Replacing residues in a minibinder against an Arthrobacter peptidase C39 domain

The target is from a peptidase C39 domain-containing protein of Arthrobacter sp. SW1: MTGGPAQGLYPYRGLIGPQWASLGYPSEAVARHWENRSCGVLSLHIAYRLLLDHQAKPASLTEELLAAGAYSERNGWLHAGLAAHARKSGLKAELMVIDGPEEFVRLLRGPGLCIASVGRSFDEPGTRGHLVLASGITEGEHVTVHDPNGSDPSSGYRHIPLDAFWEHFSKRVIYLSA

The starting binder has 75 residues: GDDEDDEDDEGLSEEEKERRRRARLMPNLNYMAAKYAAEGDTRKARLVEGLIRFLRKNPLKARATADAFARVLAQ

The predicted pose of the binder on its target:
Amino acid sequence: MTGGPAQGLYPYRGLIGPQWASLGYPSEAVARHWENRSCGVLSLHIAYRLLLDHQAKPASLTEELLAAGAYSERNGWLHAGLAAHARKSGLKAELMVIDGPEEFVRLLRGPGLCIASVGRSFDEPGTRGHLVLASGITEGEHVTVHDPNGSDPSSGYRHIPLDAFWEHFSKRVIYLSA
Amino acid sequence: GDDEDDEDDEGLSEEEKERRRRARLMPNLNYMAAKYAAEGDTRKARLVEGLIRFLRKNPLKARATADAFARVLAQ
């Protein structure tokens, strides 16, 4: 899928403030509001960059998702709302609960991408509260992850052993394909 | 927070679905109206404020309000 990260091409949470204008925000203050609230929109944005010829900037995507009711302060990003937006953008989108790691590996080796619901950190207990893009799996069974919580490309683009990923994974994905 | 949606709409009446849509949409409209006003985009601020008033008067019309909101964004 991705042979090497184009690290300057994918917005990560820590880059929203410094890069607010290039990401379409009208001010640093608005960008700061979204800096800690954007895992869903950034996961979707990265998926769009990998699957589509053109992509809305993160600020515009945020507004479209707000207008669709796909975000609330209490519940965060609604998986069905993200999927609905992807369908309107021309992708196939399916909400799935993954039965086991073998099914997950099959999806990761396929042509689509998984926006995966995971714990807030791969270093602490927990299996939900955060969204990442799982874009593939290596020959050594490491999941290729774009984690919007990274402060920069080197901390956001990761290869996580499958069993470690599985331990922090709610088993819910939004499966996106062209 | 970047949480997942825990709510299951299966089996809910259309009125209950609209109520949930309204609960999600009203804060987003308030946020966007305030944002447009702070940016000096008085036209879009007034359009969104109109949508807020419409949804208050028509609490079961959240889907229609979302559609109109999307049209404001496209302008």
């Amino acid at each position: 899928m991705t042979g090497g990260p184009a690290q300057g091409l994918y917005p990560y949470r820590g880059l929203i403030g410094p890069q607010w204008a290039s990401l379409g925000y009208p001010s640093e203050a608005v960008a700061r509001h979204w800096e800690n609230r954007s895992c869903g929109v950034l996961s979707l944005h990265i998926a769009y960059r990998l699957l589509l010829d053109h992509q809305a900037k993160p600020a515009s995507l945020t507004e479209e998702l707000l207008a669709a009711g796909a975000y609330s302060e209490r519940n965060g990003w609604l998986h069905a709302g993200l999927a609905a937006h992807a369908r309107k953008s021309g992708l196939k989108a399916e909400l799935m609960v993954i039965d086991g790691p073998e099914e997950f590996v099959r999806l990761l080796r396929g042509p689509g991408l998984c926006i995966a619901s995971v714990g807030r950190s791969f270093d602490e207990p927990g299996t939900r509260g955060h969204l990442v893009l799982a874009s593939g799996i290596t020959e050594g069974e490491h999941v290729t992850v774009h984690d919007p919580n990274g402060s920069d490309p080197s901390s956001g683009y990761r290869h996580i052993p499958l069993d470690a990923f599985w331990e922090h994974f709610s088993k819910r994905v939004i499966y996106l394909s062209a | 927070g970047d949480d997942e949606d825990d709510e299951d709409d299966e089996g809910l009446s259309e009125e209950e679905k609209e109520r949930r849509r309204r609960a999600r949409l009203m804060p987003n409209l308030n946020y966007m109206a305030a944002k447009y006003a702070a940016e000096g985009d008085t036209r879009k601020a007034r359009l969104v404020e109109g949508l807020i008033r419409f949804l208050r008067k028509n609490p079961l019309k959240a889907r229609a309000t979302a559609d109109a909101f999307a049209r404001v964004l496209a302008q």

The site has two parts. The binder's acidic N-terminal loop lies against target R37, N75, W77, H79 and S117. The binder's first helix crosses a patch around target P26, W34, E63 and L66, and its third helix rests on target E63 and A67. All structures here are computed, and every effect on binding is a prediction drawn from them, not a measurement. Each replacement is made in the binder, on the best design so far.

A70W is expected to weaken binding relative to the starting design. Binder A70, in the third helix, only grazes target A67. Tryptophan may be too bulky for this spot, but the variant cannot be placed on the target with confidence, so that remains a guess.

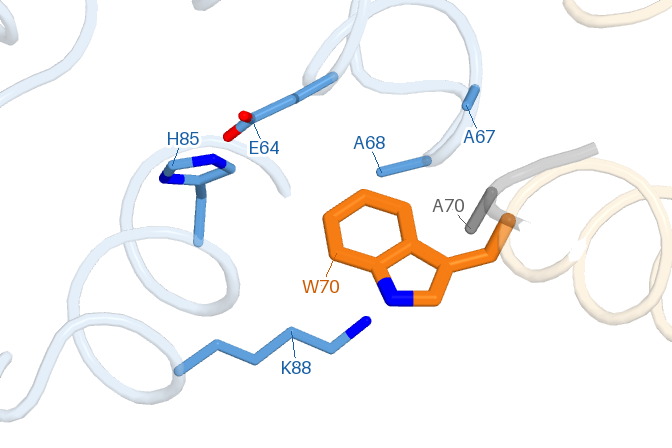
A70W near target E64, A67 and H85, with the old side chain gray, the new one orange and target residues blue. Throughout, dashed lines are the polar contacts of just the one model drawn; the text follows the consensus of the predictions, so the two can differ.

Carrying D3S, Y31F and E39V, the binder is predicted to be much weaker than the starting design. Binder D3 had paired its backbone with target W77, Y31 had hydrogen-bonded to target W34, and E39 had rested on target P26. No reliable pose emerges, and the loss cannot be assigned to any one replacement.

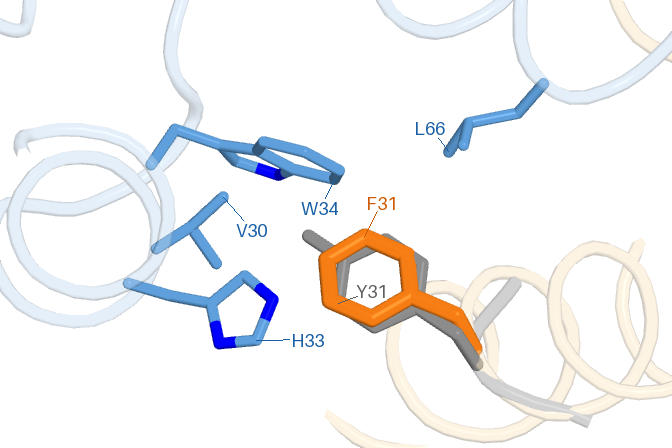
Y31F laid onto the earlier design's pose, with target V30, H33, W34 and L66.

The predicted binding of the D2T, D3Q and E4I variant parallels that of the starting design. Binder position 2 moves from target R37 to C39. Q3 loses the backbone pairing with target W77, and I4 cannot make glutamate's hydrogen bond to target S117; both now only brush the target. Shedding negative charge from a very acidic loop might offset these losses, but the contacts do not settle it. The starting design stays.

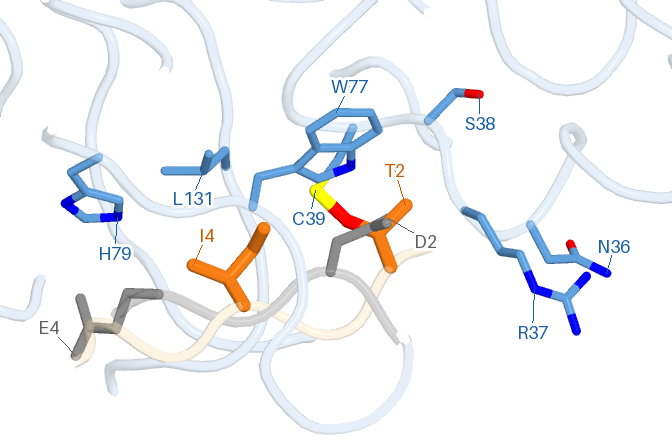
D2T and E4I with target R37, C39, W77 and H79.

With D2Q, Y31T and E39F in place, the binder is predicted to bind far worse. The old residues met target R37, W34 and L66, and P26, respectively. Threonine offers much less packing surface than tyrosine and suits a helix poorly, but with three replacements and no trustworthy pose the cause stays open.

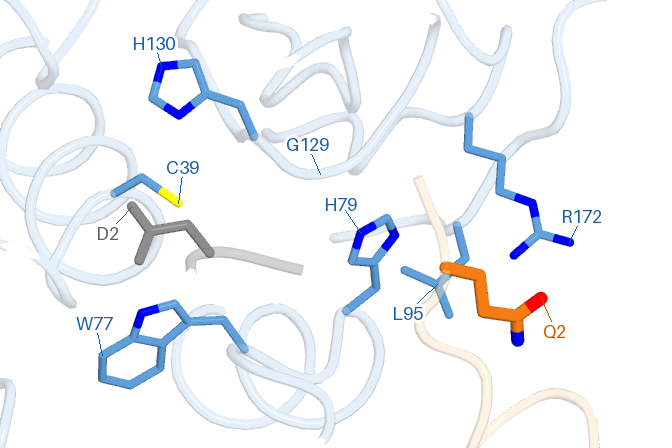
D2Q laid onto the earlier design's pose, with target C39, W77, H79 and H130.

L25R is expected to weaken binding greatly. Binder L25, in the first helix, makes only glancing contact with target L66, A67 and G69, and the variant has no dependable pose. A long, charged side chain may suit this uncharged patch badly, or the leucine may support the binder's own fold.

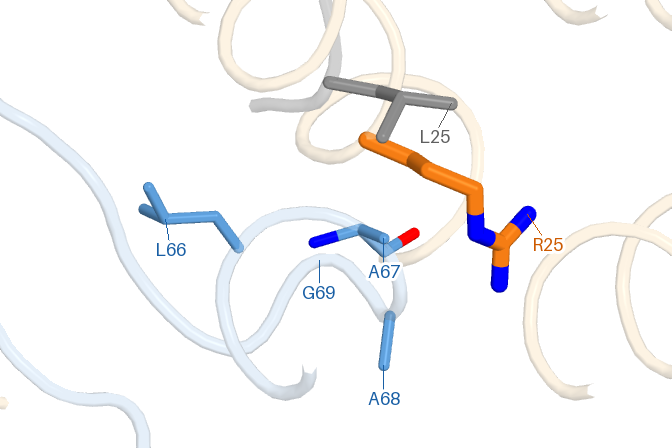
L25R beside target L66, A67, A68 and G69.

Carrying R24Q, Y31L and K35H, the binder is modeled as weaker than the starting design. In the first helix, R24 had hydrogen-bonded to the backbone of target G69, Y31 had packed against target W34 and L66, and K35 had formed a salt bridge with target E63. Losing reach, a ring or positive charge could each matter, and the uncertain pose cannot separate them.

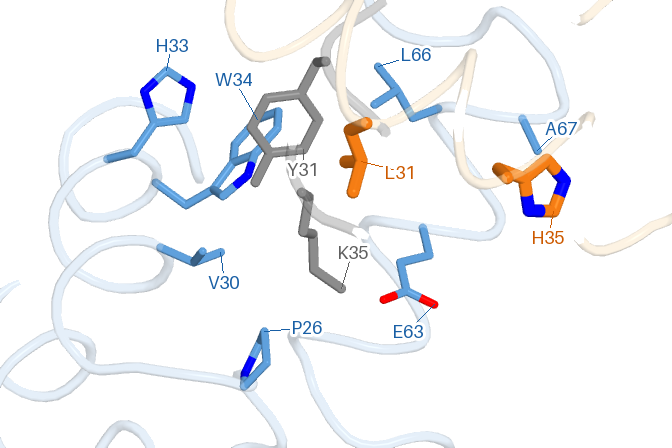
Y31L and K35H with target P26, W34, E63 and L66.

The D3N variant is predicted to outperform the starting design by a wide margin. Binder N3 keeps the backbone pairing with target W77 and adds a hydrogen bond to target R120. Its neighbors engage too: D2 reaches target N36 and R120, and E4 packs against target W77. Asparagine keeps aspartate's shape without the charge, which may let this acidic loop settle more closely. This becomes the best design so far.

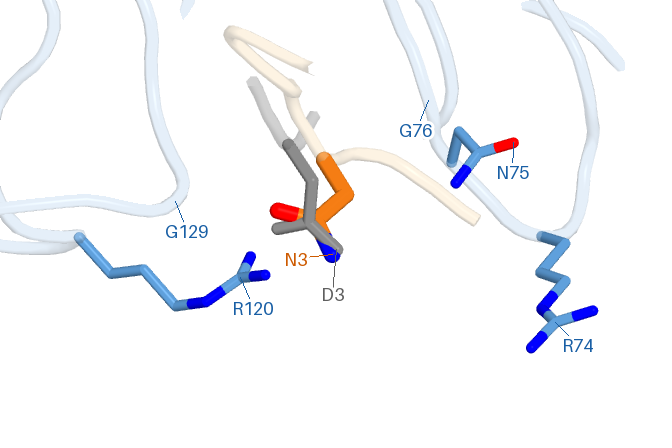
D3N with target R74, N75, G76 and R120.

With E7Y in place, the binder is predicted to bind far worse than the D3N design. Binder E7 scarcely reaches target L78, whereas tyrosine lies against target R172. Meanwhile binder D2 loses its contacts with target N36, S38 and R120, suggesting that the ring finds its new partner by pulling the loop out of position.

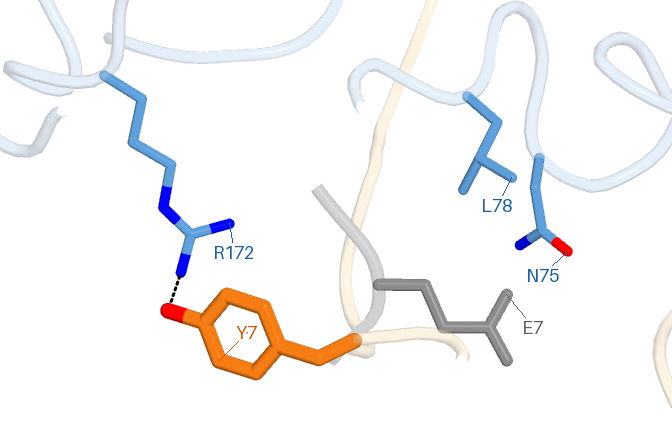
E7Y with target N75, L78 and R172.

E4N is expected to weaken binding sharply. Binder E4 hydrogen-bonds to target H79, S117 and the backbone of G129, while asparagine retains only packing against target H130 and L131. Binder N3 also loses its pairing with target W77, and D2 slips from target N36 and S38. In this arrangement of the loop, glutamate's length and carboxylate seem to anchor its neighbors, although the earlier, differently arranged loop tolerated isoleucine.

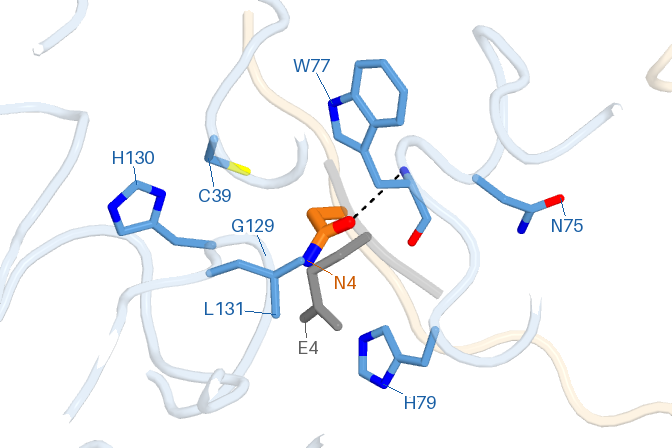
E4N with target W77, H79, G129, H130 and L131.

Carrying E7R, E39K and F69L, the binder is predicted to be much weaker than the best design so far. Binder E7 had grazed target L78, E39 had touched target P26, and F69 had packed against target A67. Two charges are reversed and a ring is removed, and no convincing pose shows which matters.

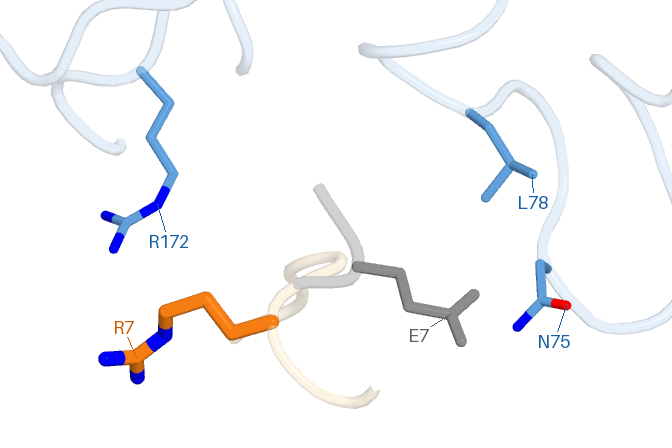
E7R laid onto the earlier design's pose, with target N75, L78 and R172.

The Y31F variant's predicted binding falls far below that of the best design so far. Binder Y31 had hydrogen-bonded to target W34 in the starting design and packed against W34 and L66. Phenylalanine lacks only the hydroxyl, yet the pose becomes unreliable. The hydroxyl may help position the helix in this particular design.

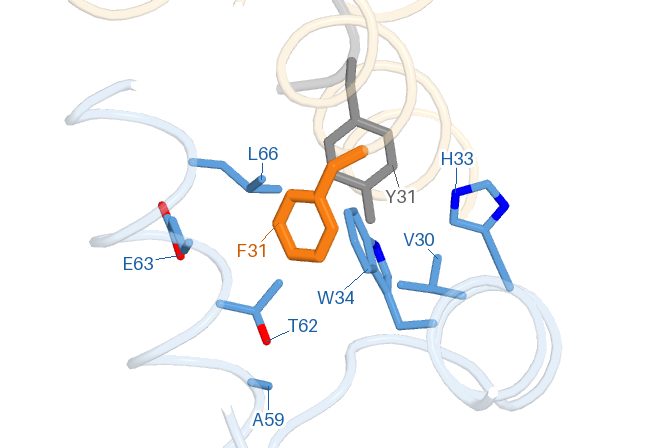
Y31F with target W34, A59, T62, E63 and L66.

With N28H in place, the binder is predicted to bind better. Binder N28, in the first helix, had hydrogen-bonded to the backbones of target L66 and Y71; histidine instead packs against L66 and A67. The pose shifts, so that binder E4 gains a salt bridge with target R172 while D2 loses several contacts. The ring may suit this nonpolar surface, though the gain could also come from the shift. N28H joins D3N in the best design so far.

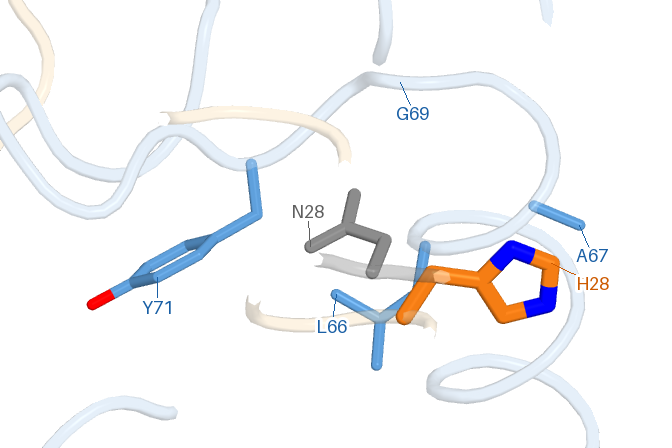
N28H with target L66, A67, G69 and Y71.

D5E, R20N and Y31F together are expected to improve binding. Binder position 5 trades a salt bridge with target R172 for one with R128, and pairs its backbone with target W77 and H79. Binder N20 hydrogen-bonds to target R74, which the like-charged arginine had barely approached. F31 gives up a hydrogen bond to the backbone of target A59 but still packs among V30, W34 and L66. Binder D2 regains its hold on target N36, C39 and R120, while E16 loses a salt bridge with target R74. Credit cannot be divided from this design alone, and all three replacements are carried forward.

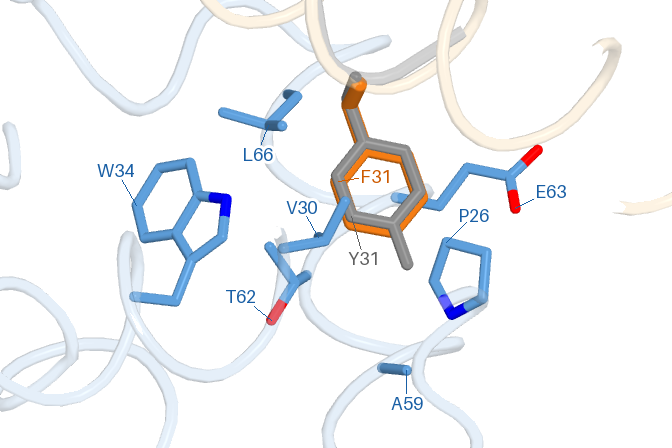
Y31F with target V30, W34, A59, E63 and L66.

Carrying M26Q, the binder is no different in predicted strength from the best design so far. Either side chain, projecting from the first helix, lies against target E73, and binder P27 picks up a contact with target L66. The position seems indifferent to this rise in polarity, and M26 stays.

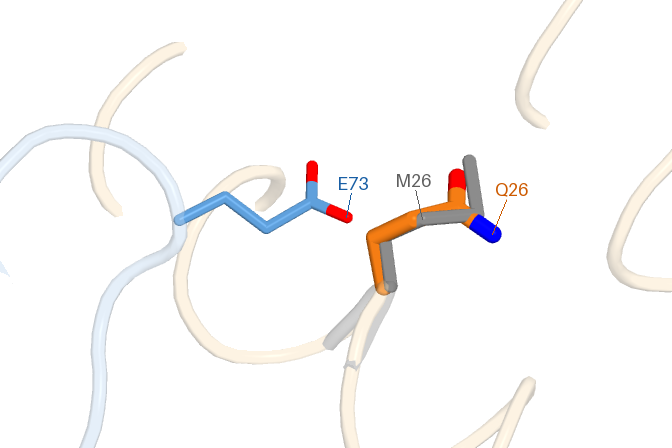
M26Q beside target E73.

The A38I variant's predicted binding matches that of the best design so far. Binder A38 touches target P26, and isoleucine extends the contact to S27. Extra nonpolar surface at this edge of the interface apparently adds little, so alanine stays.

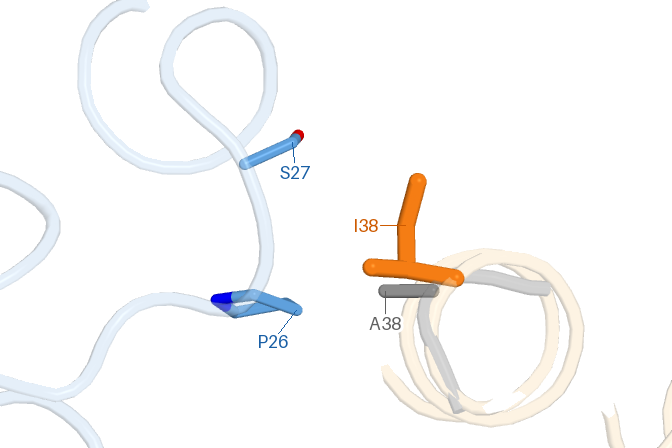
A38I with target P26 and S27.

With E7Q in place, the binder is predicted to bind about the same, and the replacement is not kept. Binder E7 now lies against target L78, while glutamine finds no steady partner. Neither that contact nor the charge appears essential, which suggests that tyrosine's earlier cost came from its bulk.

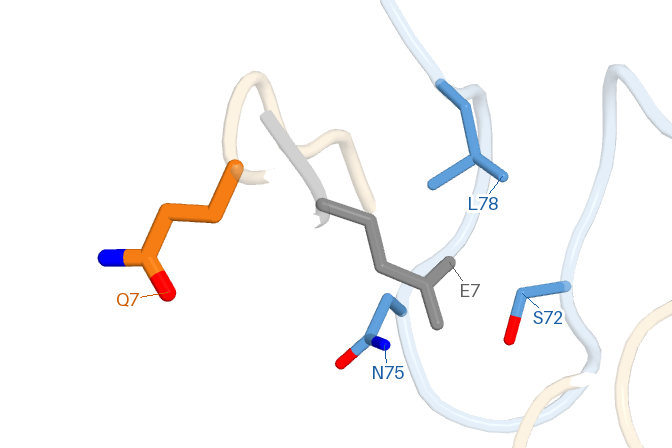
E7Q with target S72, N75 and L78.

F31Y is expected to leave binding as it is, so F31 stays. Tyrosine restores the hydrogen bond to the backbone of target A59 and packs against target Y25 and P26, without a net benefit. The hydroxyl that seemed important earlier is thus dispensable in this background. The gain from the last accepted set probably came from D5E, R20N or both.

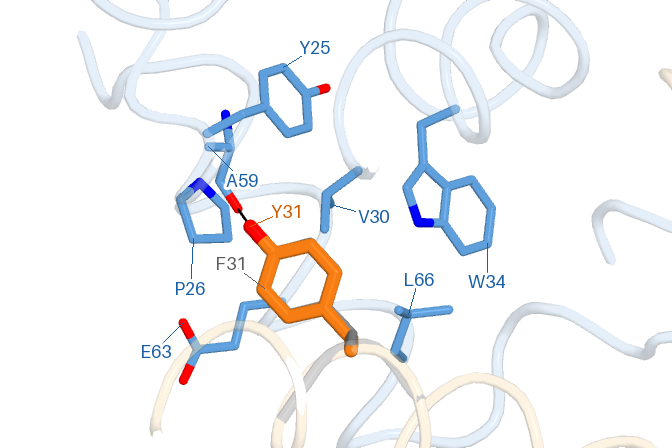
F31Y with target Y25, P26, W34, A59 and L66.

The best design overall carries D3N, D5E, R20N, N28H and Y31F. Its interface is modeled with confidence, and it is predicted to bind far better than the starting design: GDNEEDEDDEGLSEEEKERNRRARLMPHLNFMAAKYAAEGDTRKARLVEGLIRFLRKNPLKARATADAFARVLAQ

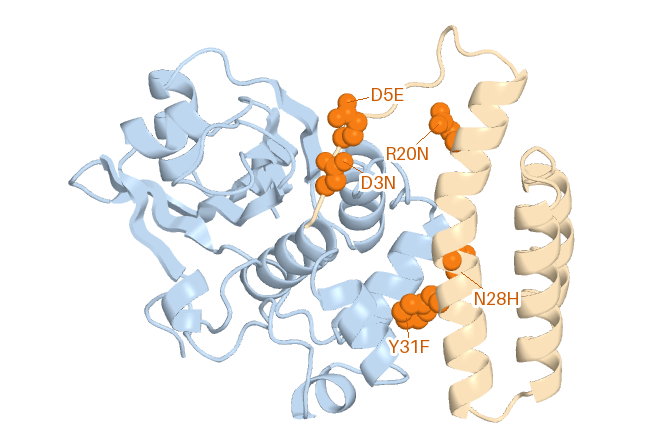
The final complex, with the target pale blue, the binder pale orange and side chains that differ from the start as orange spheres.

The predictions favor a binder that holds both parts of the site. In its loop, positions 2 to 6 pair backbone to backbone with target N36, N75, W77 and H79 or meet the surrounding polar side chains. They favor asparagine at 3 for target R120 and glutamate at 4 for target H79 and S117, while acids at 5 and 6 face target R128 and R172. In the first helix they favor histidine at 28 against target L66 and A67, and an aromatic ring at 31 against target V30, W34 and L66, with the need for a hydroxyl depending on context. Neutral N20 near target R74 and the salt bridge from K35 to target E63 belong to the best design, though neither is tested alone. Binder positions 26 and 38 tolerate the replacements tried. The predictions argue against asparagine at 4, tyrosine at 7, arginine at 25 and tryptophan at 70.